# Fitting a nanobody to a Streptomyces ACT domain

An arginine juts from a helix on this target, an ACT domain-containing protein from an unclassified Streptomyces. Around it lie a proline, an aspartate, some small hydrophobic side chains and, farther along, another arginine. The binder designed against this surface was a 117-residue nanobody. All the structures and binding effects described here came from computer prediction, not from laboratory measurement.

Target sequence: MTLTRSDALPEVVTACHTLTVTVQDGGHALTRISATLNNLSVRALSYRASDGGGLAVCEIVVPVADSPRAQAKLLRCVDIVGLTARPARGLPVEPS

Starting nanobody: QVQLQESGGGLVQAGGSLRLSCKASGISLSSYDVTWYRQAPGKERELVALIEEDGDIFTVDSVKGRFTISRDNVQNTVYLEMNNLKPEDTAVYYCNANRRSTRAAYWGQGTQVTVSS

Co-folded model of the target and the binder:
């Protein structure tokens, strides 16, 4: 009668960091952020500009293994005025 | 068996210098991105310096010009040379190695750095 789950799991959870980036929104910031991260495994990205222009906030979720490189690359961007990083649980990948 | 062993920490007066070492066994650090982090009491662990597998280097602004990261592939060791130390540099320093292709990650146990005023 034992209900034993196999070793297979229905979804993959990878330890991740959430990087919160404050940027000057000059119309090219999102493009520059995307290009900066193009060889990294970005699991989620949200970009929210303020109504008055000027500053925007970008939240980027990357695996922990990529976090040091992601932070370094972002901190080299001239549009970035702030960056914080904190642990986050990885996001499930939905097939459809 | 993979091990990262930090050494070189200790007590030093403000303005002094230390060199931290992260020696690896069981892996070749030449294939890893190696990062020094630090954690002060009551604070979150923060990135200090990174050396990528290709040798590209990054150091956070708060320590730029004072700390230097380097790698010796013959000794399989990554160093953090710390000069002009300040009391706010007091923390446990951790070595971290990450391999991009496998997502393998290893941590050392940490070495205490204490800078007295």
């Amino acid at each position: 009668m034992t209900l034993t789950r196999s070793d297979a799991l229905p979804e993959v959870v990878t330890a991740c960091h959430t990087l919160t980036v404050t940027v000057q929104d000059g119309g090219h910031a999102l493009t520059r952020i995307s290009a900066t991260l193009n060889n990294l495994s970005v699991r989620a990205l949200s970009y929210r500009a303020s109504d008055g222009g000027g500053l925007a906030v970008c939240e980027i979720v990357v695996p922990v293994a990529d976090s040091p490189r992601a932070q370094a690359k972002l901190l080299r961007c001239v549009d970035i005025v702030g960056l914080t990083a904190r642990p986050a649980r990885g996001l499930p990948v939905e097939p459809s | 068996q993979v091990q990262l062993q930090e050494s070189g920490g200790g007590l030093v007066q403000a303005g002094g210098s230390l060199r931290l070492s992260c020696k690896a066994s069981g892996i070749s650090l030449s294939s890893y991105d190696v990062t020094w982090y630090r954690q002060a009491p009551g604070k979150e662990r923060e990135l200090v310096a990174l050396i990528e597998e290709d040798g590209d280097i990054f150091t956070v602004d708060s320590v730029k010009g004072r700390f230097t990261i380097s790698r010796d592939n013959v000794q399989n060791t990554v160093y953090l040379e710390m000069n002009n130390l300040k009391p706010e540099d007091t923390a446990v320093y951790y070595c971290n190695a990450n391999r991009r292709s496998t997502r393998a990650a290893y941590w050392g146990q940490g070495t205490q750095v204490t800078v007295s005023s």

Residues are numbered sequentially along each chain, not by an antibody scheme. That central arginine was the target's R69, and the nanobody initially surrounded it with D33 from CDR1, L50 and E52 from CDR2, and R100 from CDR3. The binder's T35 and L47 rested on target P68.

Every swap was made in the nanobody. Each variant was built on and compared with the reference, meaning the best design up to that point.

## I57T/R100K

Next to the reference, the I57T/R100K variant was predicted to bind far worse. I57 in CDR2 had only grazed target R76, while R100 had lain against target R69 despite their shared positive charge. Arginines can stack their flat guanidinium groups, which lysine cannot imitate, so that may have been the loss. The variant had no reliable pose, however, and neither swap was tested alone.

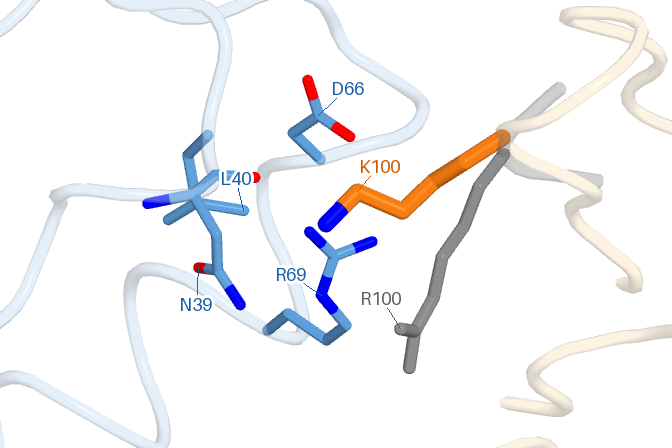
R100K overlaid on the reference pose near target D66 and R69, with the old side chain gray, the new one orange and target residues blue. Throughout, dashed lines are the polar contacts of just the one model drawn; the description keeps to bonds found in a majority of the models.

## E52Q/D56N

Against the target, E52Q/D56N made for a much weaker predicted binder. Both swaps turned CDR2 acids into neutral amides. E52 had rested against target R69, and D56 had formed a salt bridge with target R76. The variant could not be placed with confidence, plausibly because it offered less negative charge to an arginine-bearing helix.

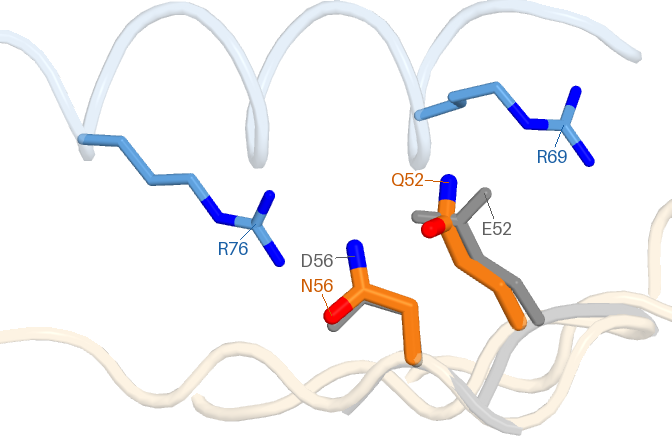
E52Q/D56N with target R69 and R76.

## L50I/F58H

For L50I/F58H, the computed call was binding greatly weakened relative to the reference. In CDR2, L50 had nestled against target P68 and R69, and F58 had covered target A72 and L75. Isoleucine branches closer to the backbone than leucine, and histidine is smaller and more polar than phenylalanine. Either could have spoiled the hydrophobic fit, though no dependable pose emerged to show how.

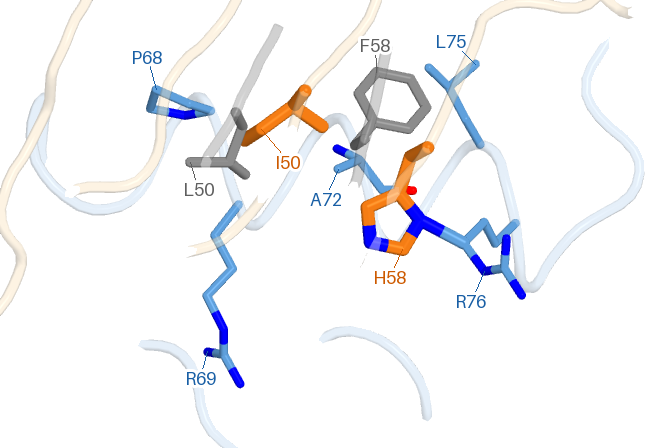
L50I/F58H with target P68, R69, A72, L75 and R76.

## D33Q/R100K

Predicted binding strength for the D33Q/R100K variant was far lower than for the reference. D33 had formed a salt bridge with target R69, and R100 had leaned on the same residue. Glutamine cannot supply the counter-charge, and lysine again removed the guanidinium. Disturbing both neighbors of R69 may explain why no convincing complex appeared.

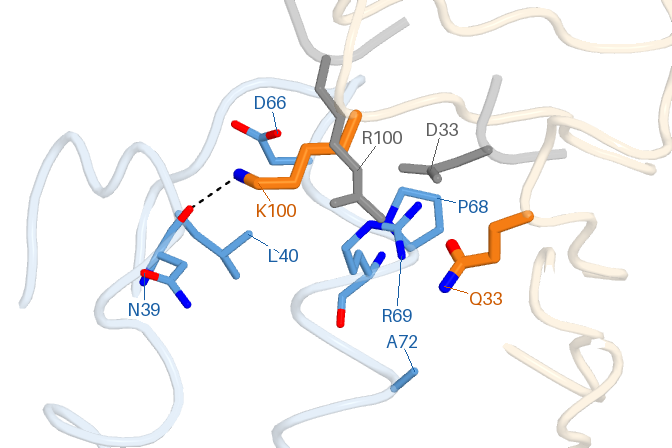
D33Q/R100K with target D66, P68, R69 and A72.

## L50A/F58D/N98G/R103K

Honestly, the L50A/F58D/N98G/R103K mutant looked like a big step backward in predicted binding, and its pose was unresolved. The CDR2 swaps stripped hydrophobic bulk from target P68, A72 and L75. In CDR3, glycine removed the side chain that had touched target A65, while lysine altered the residue that had contacted target P63 and paired with D66. No single swap could be blamed.

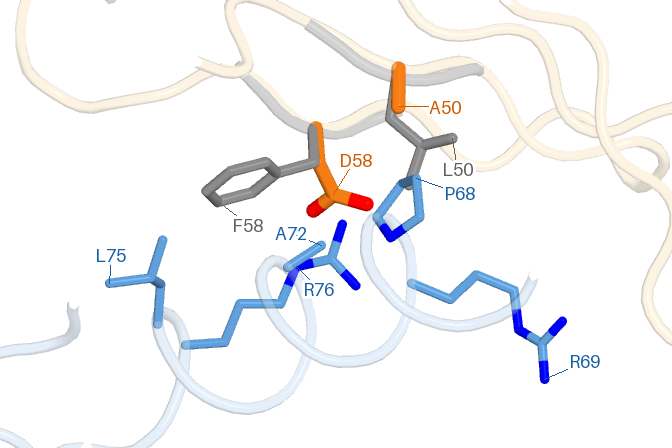
L50A and F58D overlaid on the reference pose, with target P68, R69, A72 and L75.

## E53D/R103G

Next to the reference, the E53D/R103G variant was expected to bind worse. E53 in CDR2 had made no consistent contact, whereas R103 had supplied the salt bridge to target D66. Losing that bridge without a replacement was a plausible cause, but the variant's placement was too uncertain to confirm it. The starting design remained the reference.

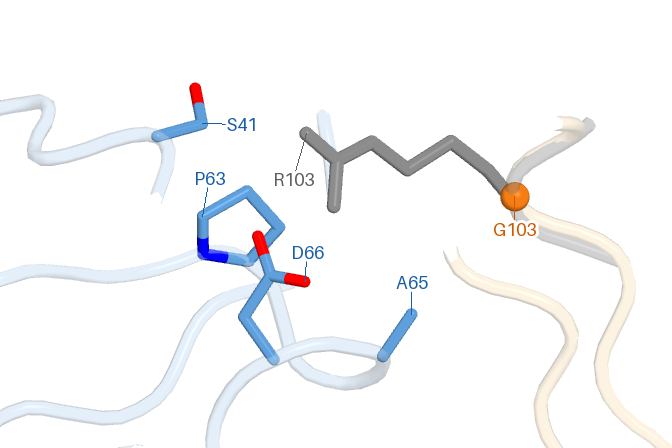
R103G overlaid on the reference pose, with target P63, A65 and D66.

## D56I/R99N

Against the target, D56I/R99N made for a better predicted binder. Isoleucine gave up D56's salt bridge to target R76 and found no stable contact of its own. In CDR3, R99 had made no regular contact, and N99 just brushed target A65.

These contacts did not explain the gain, although shedding a positive charge may have suited an arginine-rich site. The R76 bridge appeared dispensable, which cast more suspicion on E52Q in the earlier amide pair. Both swaps were carried forward.

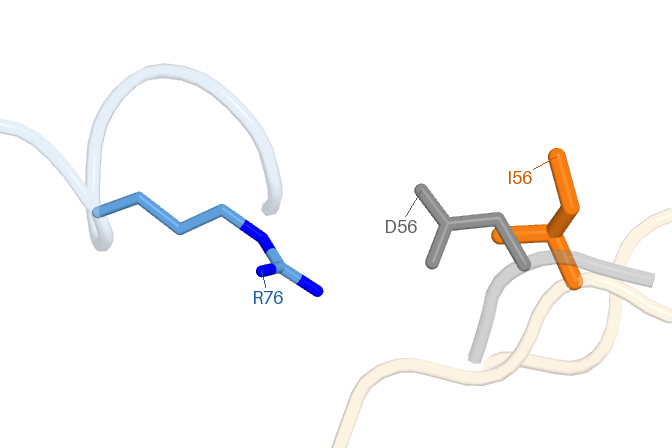
D56I with target R76.

## N98T/A105D

For N98T/A105D, the computed call was improved binding relative to the reference. T98 kept the contact that asparagine had made with target A65, and its methyl group may have suited that small nonpolar surface. Farther along CDR3, A105 had scarcely reached target V64, but the longer D105 settled against it.

Aspartate is no natural partner for valine, so any benefit there may have come from reach or loop shape. The pair entered the reference together, with the credit undivided.

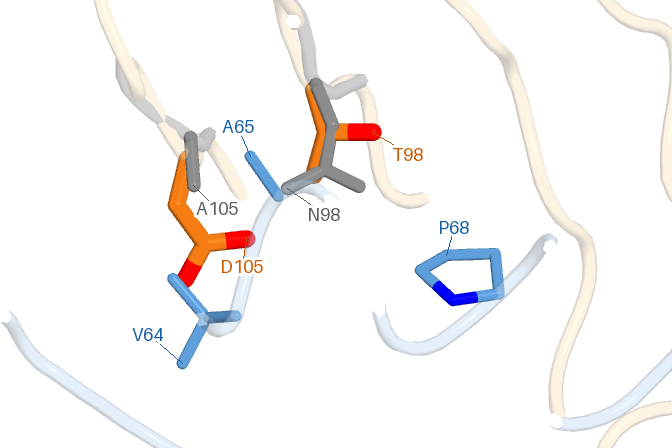
N98T/A105D with target V64, A65 and P68.

## D33N/E52N

Predicted binding strength for the D33N/E52N variant fell far below that of the reference, and no trustworthy pose was found. D33 had been salt-bridged to target R69, with E52 lying against that arginine too. Asparagine is nearly the same shape as aspartate, and both new residues could still hydrogen bond. This suggested that charge mattered here, although position 52 also lost length.

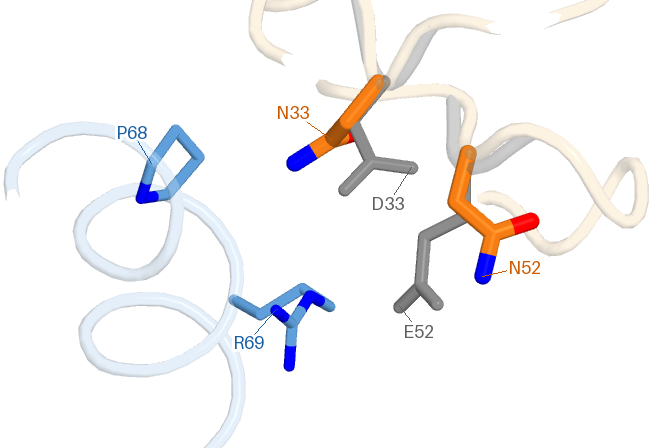
D33N/E52N overlaid on the reference pose, with target P68 and R69.

## D33T/D105T

Honestly, the D33T/D105T mutant looked like a major setback in the prediction. Threonine could not preserve D33's salt bridge to target R69, and it also replaced the aspartate resting on target V64. The binding mode became uncertain. Since the earlier variants that neutralized D33 had also fared badly, that swap was the likelier culprit.

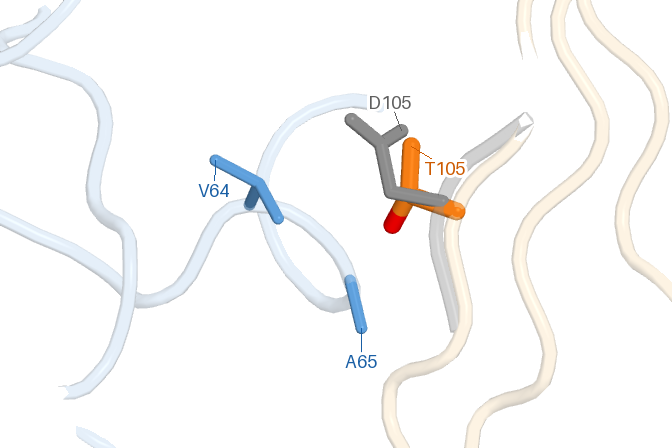
D105T overlaid on the reference pose, with target V64 and A65.

## E53D/I56D/S101R/R103G

Next to the reference, the E53D/I56D/S101R/R103G variant was predicted to bind better. Where E53 had made no lasting contact, D53 formed a salt bridge with target R69, and E52 gained one as well. G103 only skimmed target A65. It gave up R103's contacts with target P63 and D66, but also removed a positive charge from beside target R43. Meanwhile the binder's R100 took over the salt bridge to D66.

Neither the restored D56 nor R101 in CDR3 engaged the target consistently, just as their predecessors had not. All four swaps were kept.

E53D/R103G had lowered predicted binding in the starting design. This time the pair came with N99, T98, D105 and R101, so the remodeled CDR3 may have let R100 stand in for R103. The worth of a swap appeared to depend on its neighbors.

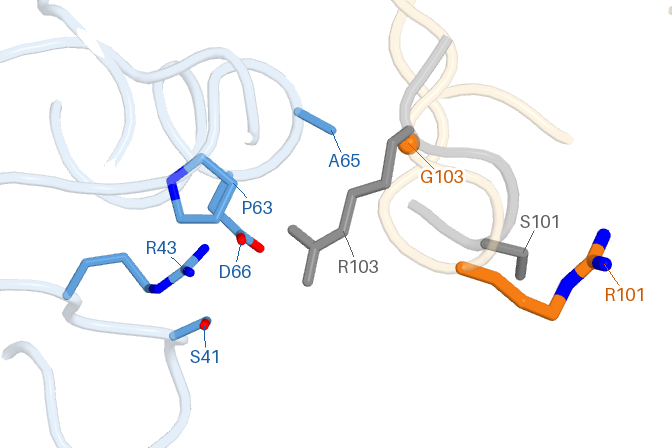
S101R and R103G with target R43, P63, A65 and D66.

## D33E/R100K/G103N/A104W

Against the target, D33E/R100K/G103N/A104W made for a far poorer predicted binder, with no credible pose. Glutamate kept the charge that D33 had offered target R69 but extended its reach. Lysine replaced an arginine that now touched both target D66 and R69. G103 and A104 had lightly touched target A65, so larger residues there may have crowded the helix. These possibilities could not be separated.

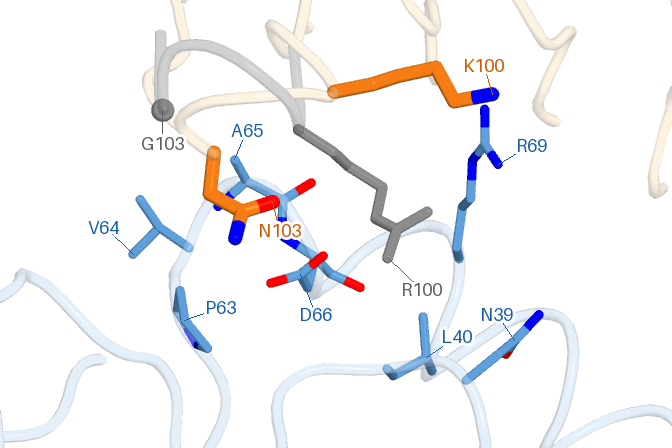
R100K and G103N overlaid on the reference pose, with target A65, D66 and R69.

## L50F/D105L

For L50F/D105L, the computed call was sharply weakened binding, and the complex was poorly defined. Phenylalanine may have been too bulky for L50's place against target P68 and R69. Leucine might seem a good match for target V64, but it removed the charge of D105, which could have been helping to shape CDR3.

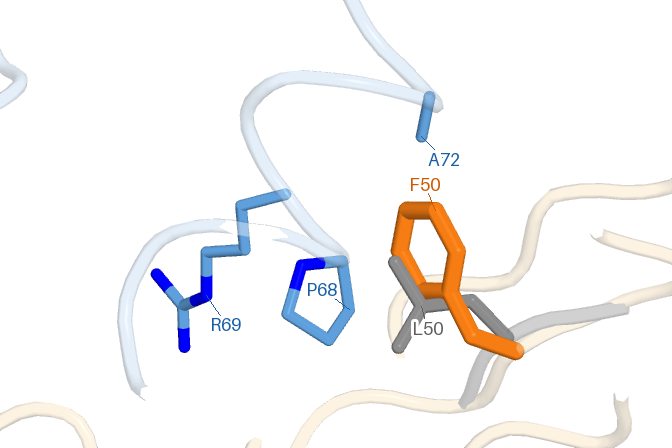
L50F overlaid on the reference pose, with target P68, R69 and A72.

## D53W/R100T

Predicted binding strength for the D53W/R100T variant was much lower than for the reference. Tryptophan removed the acid that D53 had presented to target R69. Threonine had neither the length nor the charge to maintain R100's bridge to target D66. Those losses probably contributed, though the variant never settled into a clear pose.

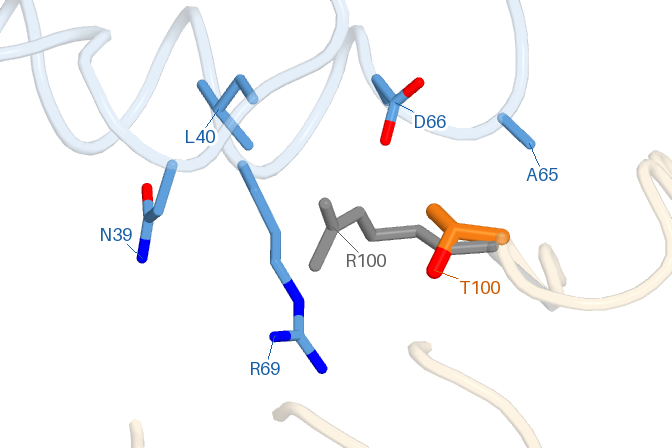
R100T overlaid on the reference pose, with target A65, D66 and R69.

## T35I/L50V/A104V/D105L

Honestly, the T35I/L50V/A104V/D105L mutant looked like a long step backward in modeled binding. The swaps enlarged T35 and shortened L50, both of which had lain against target P68, and put greasier residues by target A65 and V64. No firm placement resulted. Hydrophobic character alone did not seem enough, perhaps because these contacts depended on exact shape.

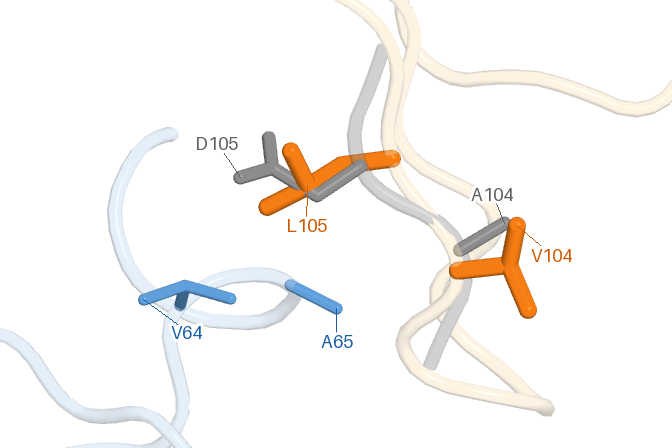
A104V and D105L overlaid on the reference pose, with target V64 and A65.

## T35P/E52L/N96Q/T98D

Next to the reference, the T35P/E52L/N96Q/T98D variant was predicted to bind far worse, and its position on the target was unclear. T35 had rested on target P68, which N96 in CDR3 had only grazed. Proline at 35 may have distorted the binder's backbone, while leucine at 52 could not keep the salt bridge to target R69. Aspartate at 98 put a charge by target A65, close in sequence to the acidic D66.

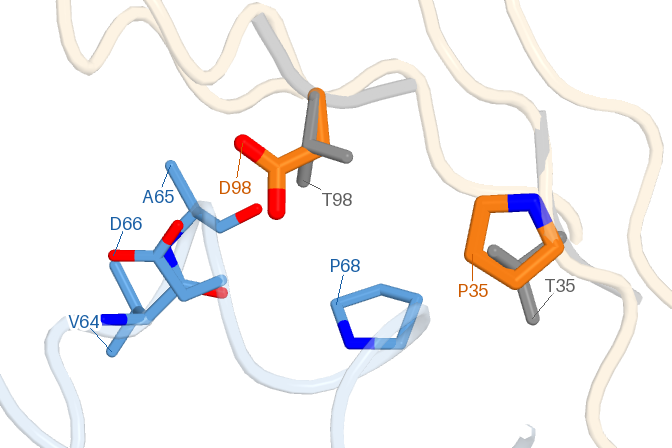
T35P and T98D overlaid on the reference pose, with target A65, D66 and P68.

## F58R/R100S

Against the target, F58R/R100S made for a much worse predicted binder, without a well-supported pose. F58 had spread across target A72, L75 and R76, so arginine would have brought a positive charge to a largely nonpolar patch beside another arginine. Serine was too short to keep R100's contacts with target D66 and R69. Either change could have been costly.

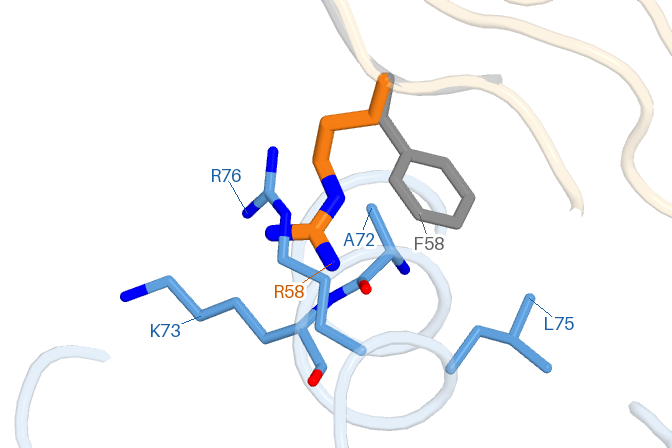
F58R overlaid on the reference pose, with target A72, K73, L75 and R76.

## The resulting design

The best design overall was the E53D/I56D/S101R/R103G variant. Relative to the start it carried E53D/N98T/R99N/S101R/R103G/A105D, with position 56 back to aspartate. It was predicted to bind far better than the starting nanobody, although confidence in its interface was only moderate.

Final nanobody: QVQLQESGGGLVQAGGSLRLSCKASGISLSSYDVTWYRQAPGKERELVALIEDDGDIFTVDSVKGRFTISRDNVQNTVYLEMNNLKPEDTAVYYCNATNRRTGADYWGQGTQVTVSS

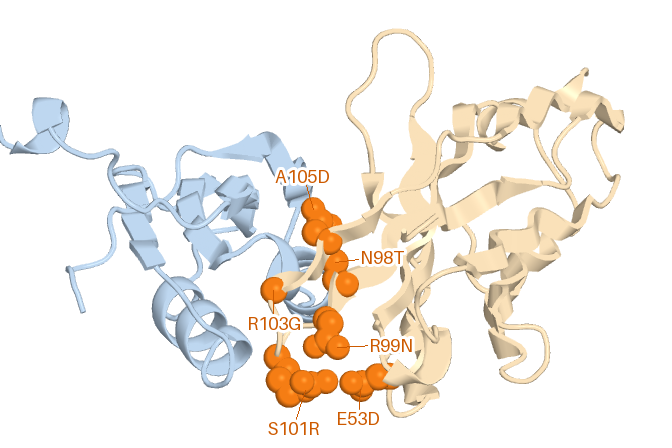
The whole final complex, with the target pale blue, the binder pale orange and side chains that differ from the start shown as orange spheres.

## What this target wants

The predictions favored acids around target R69, supplied by the binder's D33, E52 and D53. They also favored arginine at binder position 100, which lay against R69 while pairing with target D66. Every variant that neutralized position 33 or 52, or replaced R100, was predicted to bind far worse. Swaps always came in groups, so these preferences remained inferences.

Beside the charged cluster, the models favored a closely fitted nonpolar surface. The binder's T35, L47 and L50 met target P68, and the aromatic F58 covered target A72, L75 and R76. In CDR3, the compact T98 sat on target A65 and D105 on target V64. Framework residues completed the edge, with L47 reaching target Q71 and E44 touching target T84.

A salt bridge from position 56 to target R76 appeared optional, as did R103 once R100 reached D66. The predictions argued against removing acids near R69, trading R100 even for lysine, changing the size or branching of L50, putting polar residues at 58, or adding hydrophobic bulk at 104 and 105.